Engineer: The target is the GS beta-grasp domain of human lengsin: NRLQFVRFEATDLHGVSRSKTIPAHFFQEKVSHGVCMPRGYLEVIPNPKDNEMNNIRATCFNSDIVLMPELSTFRVLPWADRTARVICDTFTVTG

The starting antibody Fv, numbered sequentially along its heavy chain (HC) and light chain (LC), is: VH: QITLKESGPTLVKPTQTLTLTCTFSGFSLSTFGNRASWIRQPPGKALEWLASILSSDREIYNPSLKSRLTVTKDTSKNQVVLTMTNMDPVDTATYYCARRFRNRFDYWGQGTLVTVSS VL: DIQMTQSPSSLSTSVGDRVTITCRASQDIWKFVAWYQQKPGKAPKLLIYDASKLQSGVASRFSGSGSGTDFTFTISSLQPEDVATYFCQQQLMAPFTFGQGTKLEIK

Folding the sequences together gives this model.
């Protein structure tokens, strides 16, 4: 009955849910520091403002995006084995 | 310097709808991590969280009251509005707005007592 | 819903004494517990978050500890201005729930 996993979910620009699953015992530390995710996972085909977005995608593909959980959305998933989820805001890591 | 202030009626009749406004100063509702919330406290009883609004404008509600609650925000006025339908004398309480940061309530308004009676 | 059960419900003690209040969660909440002080007629004030971290501007005589389901709030040396009701709150998931409170008085 003890949770084993927590999914950190974010919605991309096209409304598609993306997630990263973290072992539950790391959960509180990951809430404090956020969860890094490769930028490409959150970007579907962009509708960019000309060259700016295309250049960012080409040069920043390996950049980390930080998922910061909104804990009010924490929910045990009854359809998944010992798994919960949180919905996250996304931020770019610029340092 | 961060302050929150509740405004609205202090007396409501049973079955009426309560509308309360929270006005924020010293921070913006659009800034990361700042989440407006409503919490009430019946006289002499425990605090009860009612609702929060997220930066994405998604609302979350206490399930026991969800059908009666609506929260909206106006970022340009730095305000959040709570609407609670079908008020009953058991809803008599002090209503607080608060800033929720990482699921703790670090700044609170002074609260407004709302009495529900005929 | 996660229930937060707080004890004692009231406590009367002397200035300078150590005060201990406990809170038990109905399920594992890691260290997602906050503690609040509420004086009569006033809004609650956040003192401790994440079980043990002191909120900015809060006196160092207040502390907290615990993890999992059992949490403790401590005032190391009671001062006259500490007369208040104290609440725990689980920070893990909605609906965010509070303990019923501990009324602290001075003899």
């Amino acid at each position: 009955n003890r949770l084993q996993f927590v999914r950190f979910e974010a919605t991309d620009l096209h409304g598609v849910s993306r997630s990263k699953t973290i072992p539950a015992h790391f959960f509180q530390e990951k809430v404090s520091h956020g969860v890094c995710m490769p930028r490409g996972y959150l970007e579907v085909i962009p509708n960019p403002k000309d060259n700016e977005m295309n250049n960012i995608r080409a040069t920043c593909f390996n950049s980390d995006i930080v998922l910061m959980p909104e804990l009010s959305t924490f929910r045990v998933l009854p359809w998944a084995d010992r798994t919960a989820r949180v919905i996250c805001d996304t931020f770019t890591v610029t340092g | 310097q961060i302050t929150l202030k509740e405004s609205g009626p202090t007396l409501v009749k049973p079955t009426q709808t309560l509308t309360l406004t929270c006005t924020f100063s010293g921070f913006s509702l659009s800034t990361f991590g700042n989440r407006a919330s409503w919490i009430r406290q019946p006289p002499g009883k425990a605090l009860e969280w009612l609702a929060s609004i997220l930066s994405s404008d998604r609302e979350i509600y206490n399930p026991s009251l969800k059908s009666r609650l609506t929260v909206t925000k106006d970022t340009s006025k730095n305000q959040v509005v709570l609407t609670m339908t079908n008020m009953d004398p058991v809803d008599t309480a002090t209503y607080y707005c608060a800033r929720r940061f990482r699921n703790r309530f670090d700044y609170w308004g002074q609260g407004t007592l709302v009495t529900v009676s005929s | 819903d996660i229930q937060m059960t707080q004890s004692p419900s009231s406590l009367s003690t002397s200035v300078g004494d150590r005060v201990t209040i406990t809170c038990r969660a109905s399920q594992d909440i890691w260290k997602f517990v906050a503690w609040y002080q509420q004086k009569p007629g006033k809004a609650p004030k956040l003192l401790i978050y994440d079980a043990s971290k002191l909120q900015s501007g809060v006196a160092s005589r207040f502390s907290g500890s615990g993890s999992g389901t059992d949490f403790t709030f401590t005032i190391s040396s009671l001062q006259p201005e500490d007369v208040a009701t104290y609440f725990c709150q689980q920070q893990l998931m909605a609906p965010f729930t509070f303990g019923q409170g501990t009324k602290l008085e001075i003899k």

Analyst: Nothing here comes from an assay; all structures and effects on binding are a model's predictions.

Engineer: What does LC Q91->Y + L92->A + A94->S do?

Analyst: It is predicted to be neutral. Neither the starting antibody nor this CDR-L3 variant settles into a reliable position on the target, so there are no contacts to compare. The start stays the best design so far.

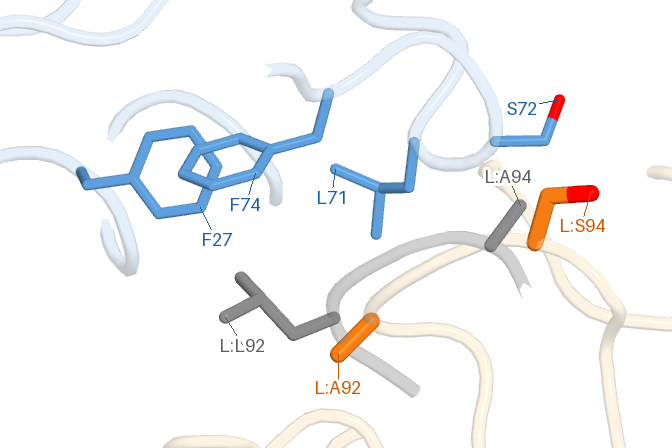
LC L92->A and A94->S are shown with target F27, L71, S72 and F74, with old side chains gray, new ones orange and target residues blue. These views use one predicted model apiece and draw its polar contacts as dashes; the text goes by what most predictions agree on, which may be fewer bonds.

Engineer: What about HC N103->F?

Analyst: The prediction is again neutral. With an aromatic ring replacing this CDR-H3 amide, the antibody's placement remains just as uncertain, and the mutation is dropped.

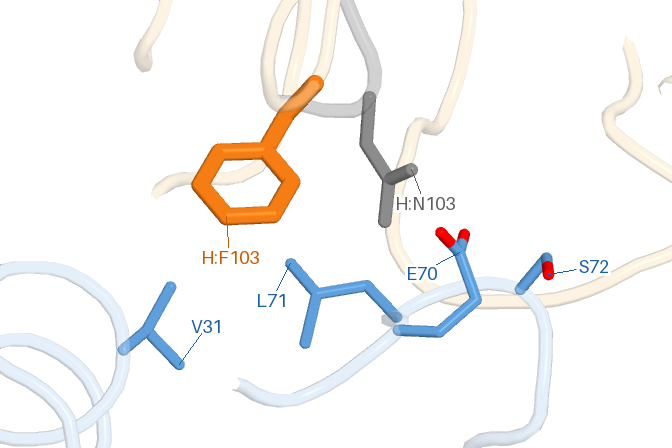
HC N103->F appears with target V31, E70, L71 and S72.

Engineer: And HC R102->N?

Analyst: That is predicted to be beneficial and becomes the best design so far. The antibody now takes a defined position, although the new CDR-H3 asparagine makes no consistent target contact. A shorter, uncharged side chain may help the loop settle in this sequence, but its contacts do not explain the gain.

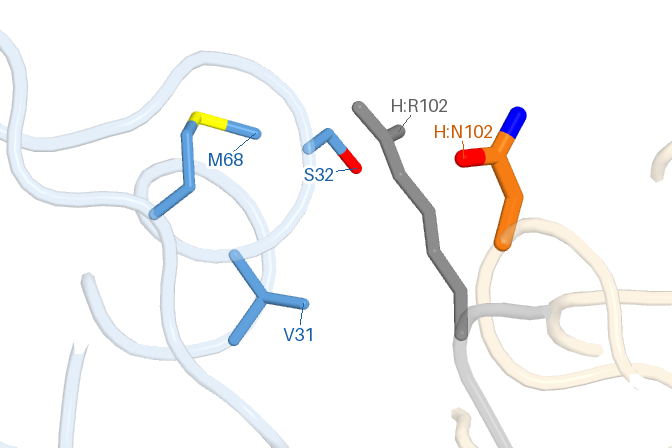
HC R102->N is drawn with target V31, S32 and M68.

Engineer: How does HC R100->N + HC N103->Y + LC L92->V fare?

Analyst: It is predicted to be deleterious and is discarded. Beforehand, HC R100 grazes target E70, HC N103 rests against target L71, and LC L92 against target F74. Afterward, the antibody cannot be placed reliably. Lost charge, added bulk or a shorter hydrophobic side chain could each be responsible.

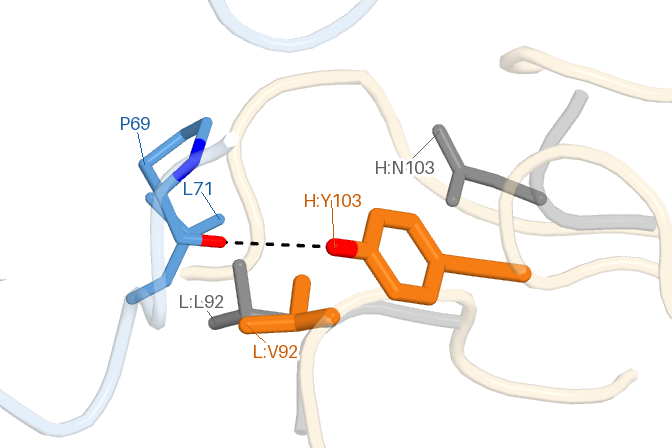
LC L92->V and HC N103->Y appear with target P69 and L71, the old binder overlaid on the new pose.

Engineer: What happens with HC I60->S + LC Q91->F + LC A94->E?

Analyst: The predicted effect is probably deleterious, so it is not kept. The original residues make only light contact, HC I60 and LC A94 with target S72 and LC Q91 with target L71. The variant has no dependable placement, leaving the cause unclear.

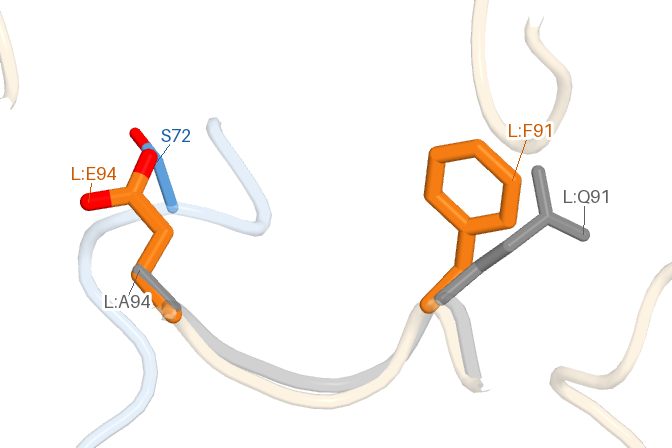
LC A94->E and Q91->F appear with target S72, the old binder overlaid on the new pose.

Engineer: And HC N102->R + LC S52->D + LC Q91->E?

Analyst: Together they are predicted to be neutral, and the best design so far stands. The restored HC R102 forms a salt bridge with target E52, so arginine there can be compatible with a defined pose. LC position 52 still has no consistent contact, and LC E91 brushes target L71 as glutamine does. HC F32 gains target P46 and HC R35 gains target E70 and D89, while LC W30 loses target L3 and F74. These changes may cancel out.

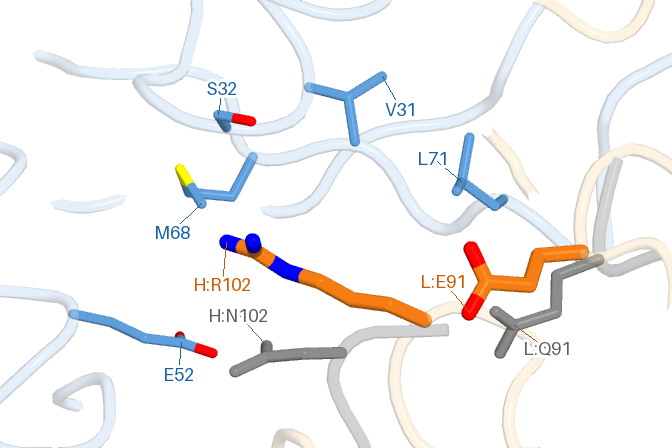
HC N102->R and LC Q91->E appear with target E52, M68 and L71, the old binder overlaid on the new pose.

Engineer: What comes of HC I60->V + LC W30->Y + LC K31->G + LC M93->Q?

Analyst: This design is predicted to be beneficial, and all four mutations carry forward. In CDR-L1, LC W30 lies against target L3, A24, F27 and F74 and hydrogen bonds to the A24 backbone. The smaller tyrosine lies against target R2, L3 and F27 and bonds to the L3 backbone instead. LC G31 keeps a backbone hydrogen bond to target Q28, which needs no lysine side chain. HC V60 sits more closely against target S72, and LC Q93 retains contact with target F74.

Elsewhere, HC N103 gains hydrogen bonds to the backbone of target P69 and L71, and HC R35 a salt bridge with target D89. Both chains seem better seated, though no single mutation can take the credit.

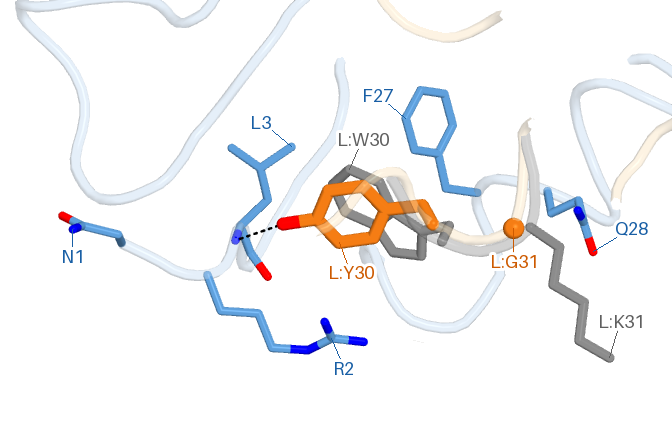
LC W30->Y and K31->G appear with target R2, L3, F27 and Q28, the old binder overlaid on the new pose.

Engineer: What about LC F32->E?

Analyst: It is predicted to be strongly deleterious and is rejected. This CDR-L1 phenylalanine nestles among target F27, Q28, V31 and L71, and with glutamate the defined pose disappears. The likely reason is that a mostly hydrophobic patch suits a ring and offers little compensation for burying a charge.

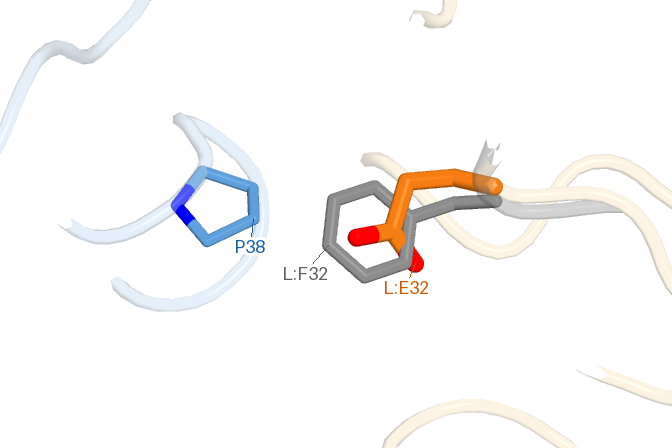
LC F32->E appears with target P38, the old binder overlaid on the new pose.

Engineer: And LC Q91->Y alone?

Analyst: The prediction is beneficial, making this the best design so far. Tyrosine, like glutamine, only skims target L71, but HC N102 gains a hydrogen bond to the backbone of target S32. The ring may act indirectly by supporting CDR-H3. The same mutation belongs to the neutral first design, so its value appears to depend on the surrounding sequence.

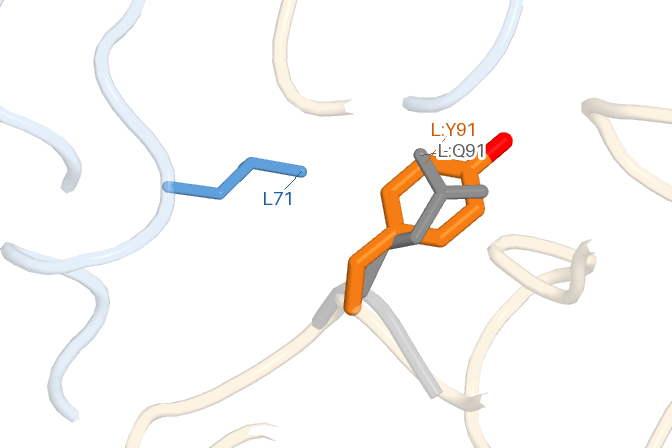
LC Q91->Y is shown with target L71.

Engineer: How does LC Y30->E fare?

Analyst: A strongly deleterious effect is predicted, so tyrosine stays. It covers target L3 and F27 and hydrogen bonds to the L3 backbone, while its own backbone bonds to target Q28. With glutamate, no reliable pose remains, plausibly because a carboxylate cannot replace a ring against those nonpolar side chains.

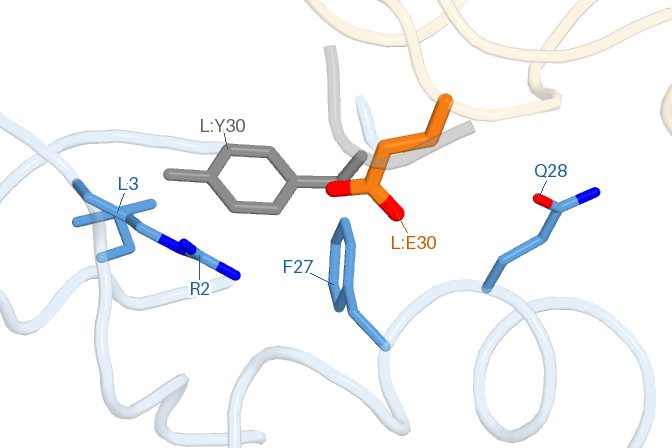
LC Y30->E is drawn with target R2, L3, F27 and Q28.

Engineer: What does HC F32->P + R100->I + N103->Y do?

Analyst: It is predicted to be strongly deleterious and is set aside. Before the change, HC F32 contacts target D89 and F91, HC R100 forms a salt bridge with target E70, and HC N103 bonds to the backbone of target P69 and L71. Afterward, the placement is uncertain. Isoleucine cannot form that bridge and tyrosine lacks the compact amide, but their effects cannot be separated from the proline's.

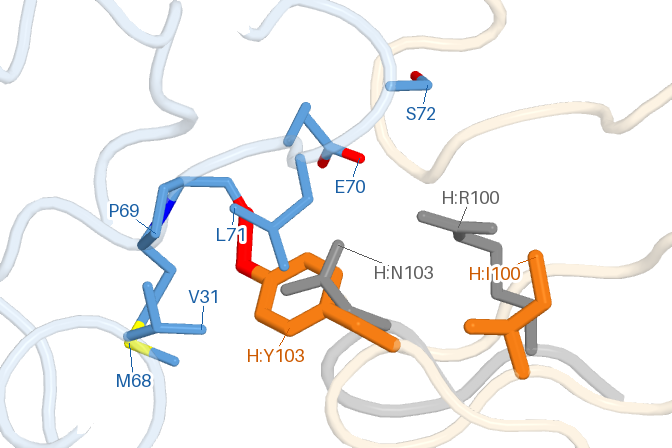
HC N103->Y and R100->I appear with target P69, E70 and L71.

Engineer: And HC S55->R + V60->N + N103->M?

Analyst: This too is predicted to be strongly deleterious and is dropped. In CDR-H2, HC R55 loses serine's hydrogen bond to target D89, and HC N60 only grazes target S72. HC M103 lies against target E70 and L71 but lacks asparagine's bonds to the target backbone. The links from HC R35 to target D89 and HC N102 to target S32 also go. The new packing apparently cannot replace these polar interactions.

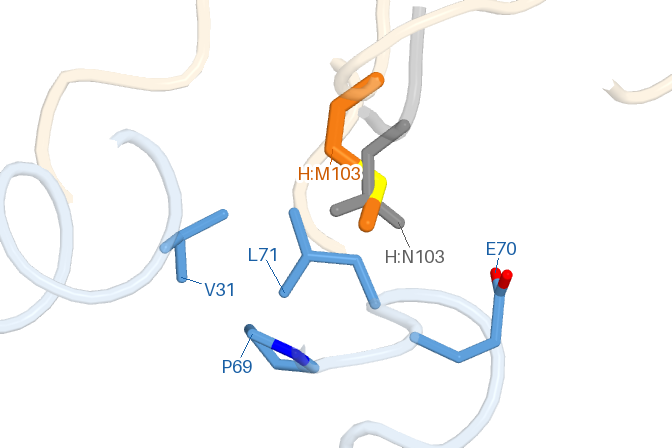
HC N103->M is shown with target V31, P69, E70 and L71.

Engineer: What happens with HC F32->P + N34->V + R35->G?

Analyst: These CDR-H1 mutations are predicted to be beneficial together and give the best design so far. The contacts do not explain why. HC P32 keeps target F91 but loses D89, HC position 34 has no consistent contact either way, and HC G35 gives up arginine's salt bridges with target E70 and D89. HC N102 also loses its bond to target S32. Proline restricts a backbone and glycine frees it, so a more suitable loop shape is one possibility.

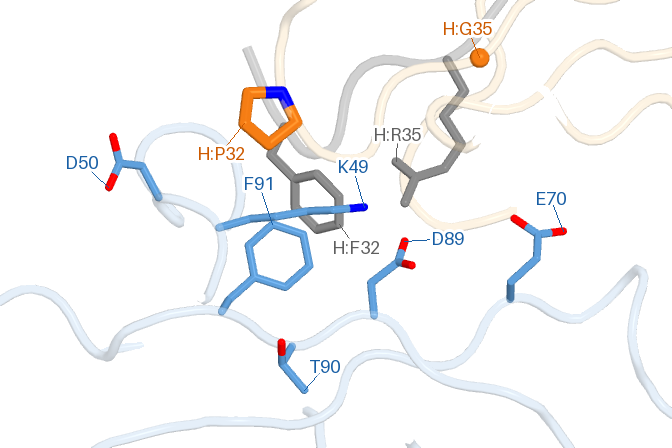
HC F32->P and R35->G are drawn with target E70, D89 and F91.

Engineer: What about HC R58->H + HC V60->T + LC Y30->D + LC Q93->M?

Analyst: The combination is predicted to be strongly deleterious and is not kept. Beforehand, HC R58 hydrogen bonds to target S72, HC V60 rests against that serine, LC Y30 covers target R2, L3 and F27, and LC Q93 meets target F74. The variant has no trustworthy pose. Aspartate at LC 30 is a suspect, given the glutamate result, but is not isolated here.

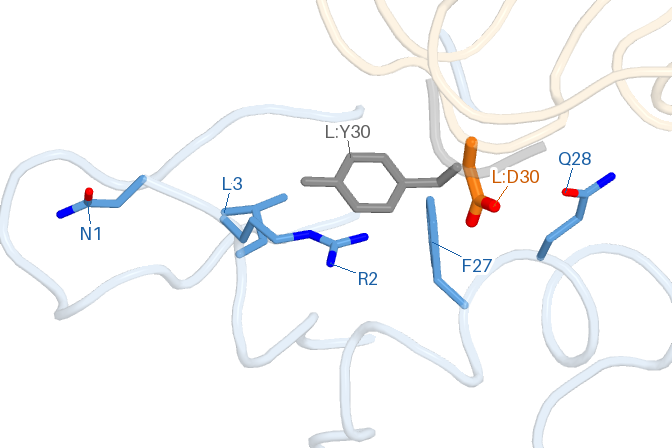
LC Y30->D appears with target R2, L3, F27 and Q28.

Engineer: And LC Y30->V + L92->I + F96->H?

Analyst: The prediction is strongly deleterious, leaving the best design so far unchanged. LC V30 only brushes target L3, A24, F27 and Q28. LC I92 preserves contact with target F27 and F74, but LC H96 loses phenylalanine's contact with target S72. LC D28 trades its salt bridge with target R2 for a bond to the L3 backbone, and LC D50 gains a bond to target Q28, while HC N103 loses its bonds to the target backbone. Poorer LC packing may unsettle the HC too.

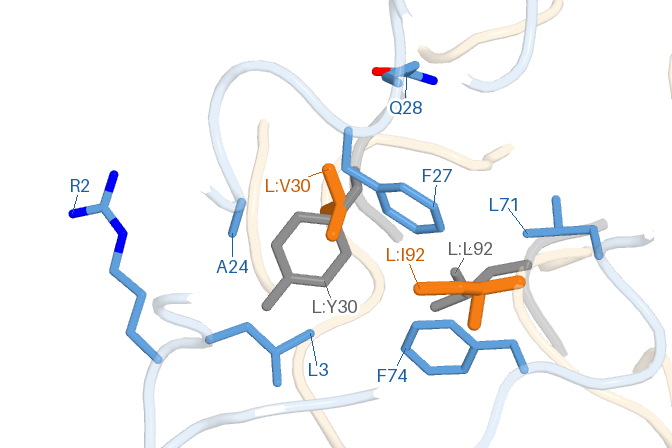
LC Y30->V and L92->I are shown with target L3, F27, Q28 and F74.

Engineer: How does HC T31->W + R58->Y + F101->H + N103->H fare?

Analyst: It is predicted to be slightly deleterious and is not carried forward. From previously unengaged positions, HC W31 grazes target E52 and HC H101 meets target M53. HC Y58 exchanges a hydrogen bond to target S72 for packing against T73, and HC H103 contacts target E70 and L71 without asparagine's hydrogen bonds. LC K53 and Y91 lose their hold on target S32 and L71, respectively. The added packing may offset much of what is lost.

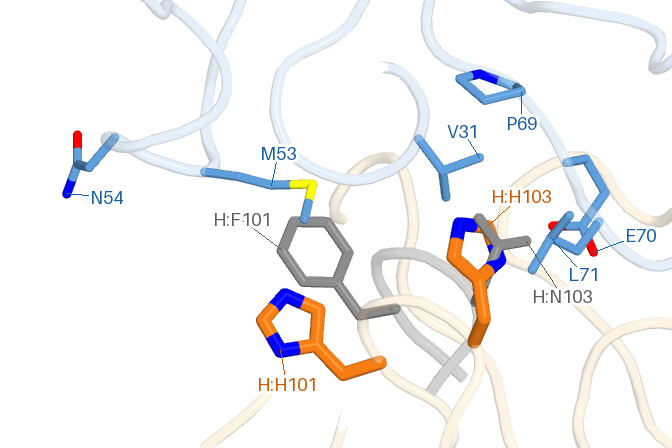
HC N103->H and F101->H appear with target M53, P69, E70 and L71.

Engineer: What does HC F101->Y + LC Y30->W + LC G31->K do?

Analyst: It is predicted to be deleterious and is discarded. Neither ring at HC 101 contacts the target consistently. LC W30 returns to target A24, F27 and F74, giving up R2 and L3, while LC K31 keeps the backbone bond to target Q28 and adds packing there. Despite gains such as HC S55 bonding to target D89, LC D28 loses its salt bridge with target R2 and LC K53 its bond to target S32. This suggests that tyrosine with glycine seats CDR-L1 better.

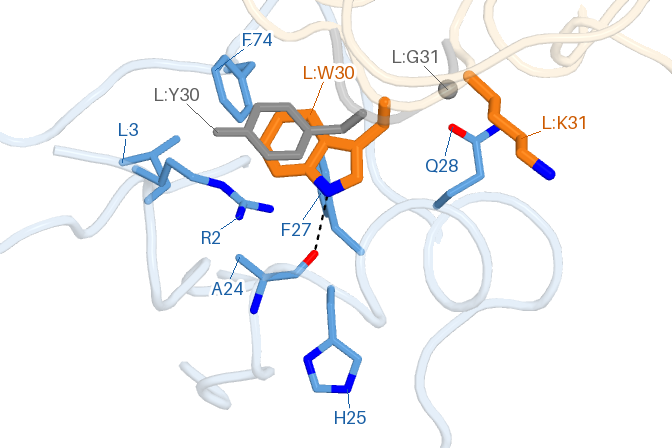
LC Y30->W and G31->K are drawn with target R2, L3, A24, F27, Q28 and F74.

Engineer: Which design is best overall?

Analyst: The one carrying HC F32->P + N34->V + R35->G + I60->V + R102->N and LC W30->Y + K31->G + Q91->Y + M93->Q. It is predicted to be far better than the start, with moderate confidence in its interface. Its sequence is: VH: QITLKESGPTLVKPTQTLTLTCTFSGFSLSTPGVGASWIRQPPGKALEWLASILSSDREVYNPSLKSRLTVTKDTSKNQVVLTMTNMDPVDTATYYCARRFNNRFDYWGQGTLVTVSS VL: DIQMTQSPSSLSTSVGDRVTITCRASQDIYGFVAWYQQKPGKAPKLLIYDASKLQSGVASRFSGSGSGTDFTFTISSLQPEDVATYFCQQYLQAPFTFGQGTKLEIK

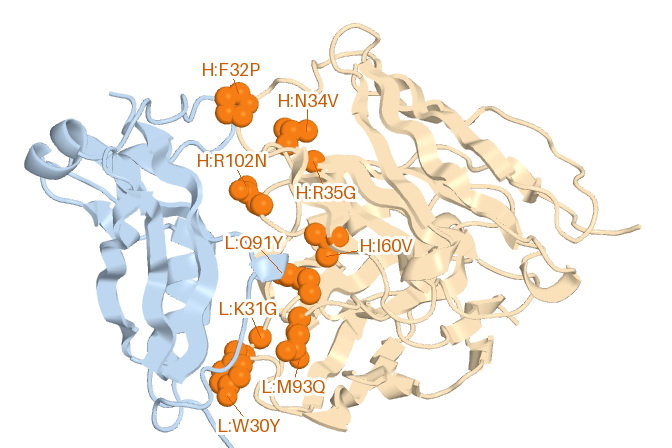
The whole final complex shows the target in pale blue and the binder in pale orange, with side chains that differ from the start as orange spheres.

Engineer: What does this target want from a binder?

Analyst: The predictions favor aromatic and hydrophobic side chains over target L3, F27, V31, L71 and F74, supplied by LC Y30, F32, Y91 and L92. Around that patch, they favor an acidic LC D28 opposite target R2, and hydrogen bonds from LC G31 and D50 to target Q28 and from LC K53 to target S32.

Along target P69 to S72, they favor a small amide at HC 103 for bonding to the backbone, arginine at HC 100 for E70, and a hydrogen-bonding HC R58 with nonpolar HC V60 and LC F96 around S72. These preferences are less certain because they rest on combined mutations, as does the preference for HC P32, V34 and G35.

They disfavor acidic residues at LC 30 and 32 most clearly, and also combinations that replace LC Y30 or put a bulkier side chain at HC 103.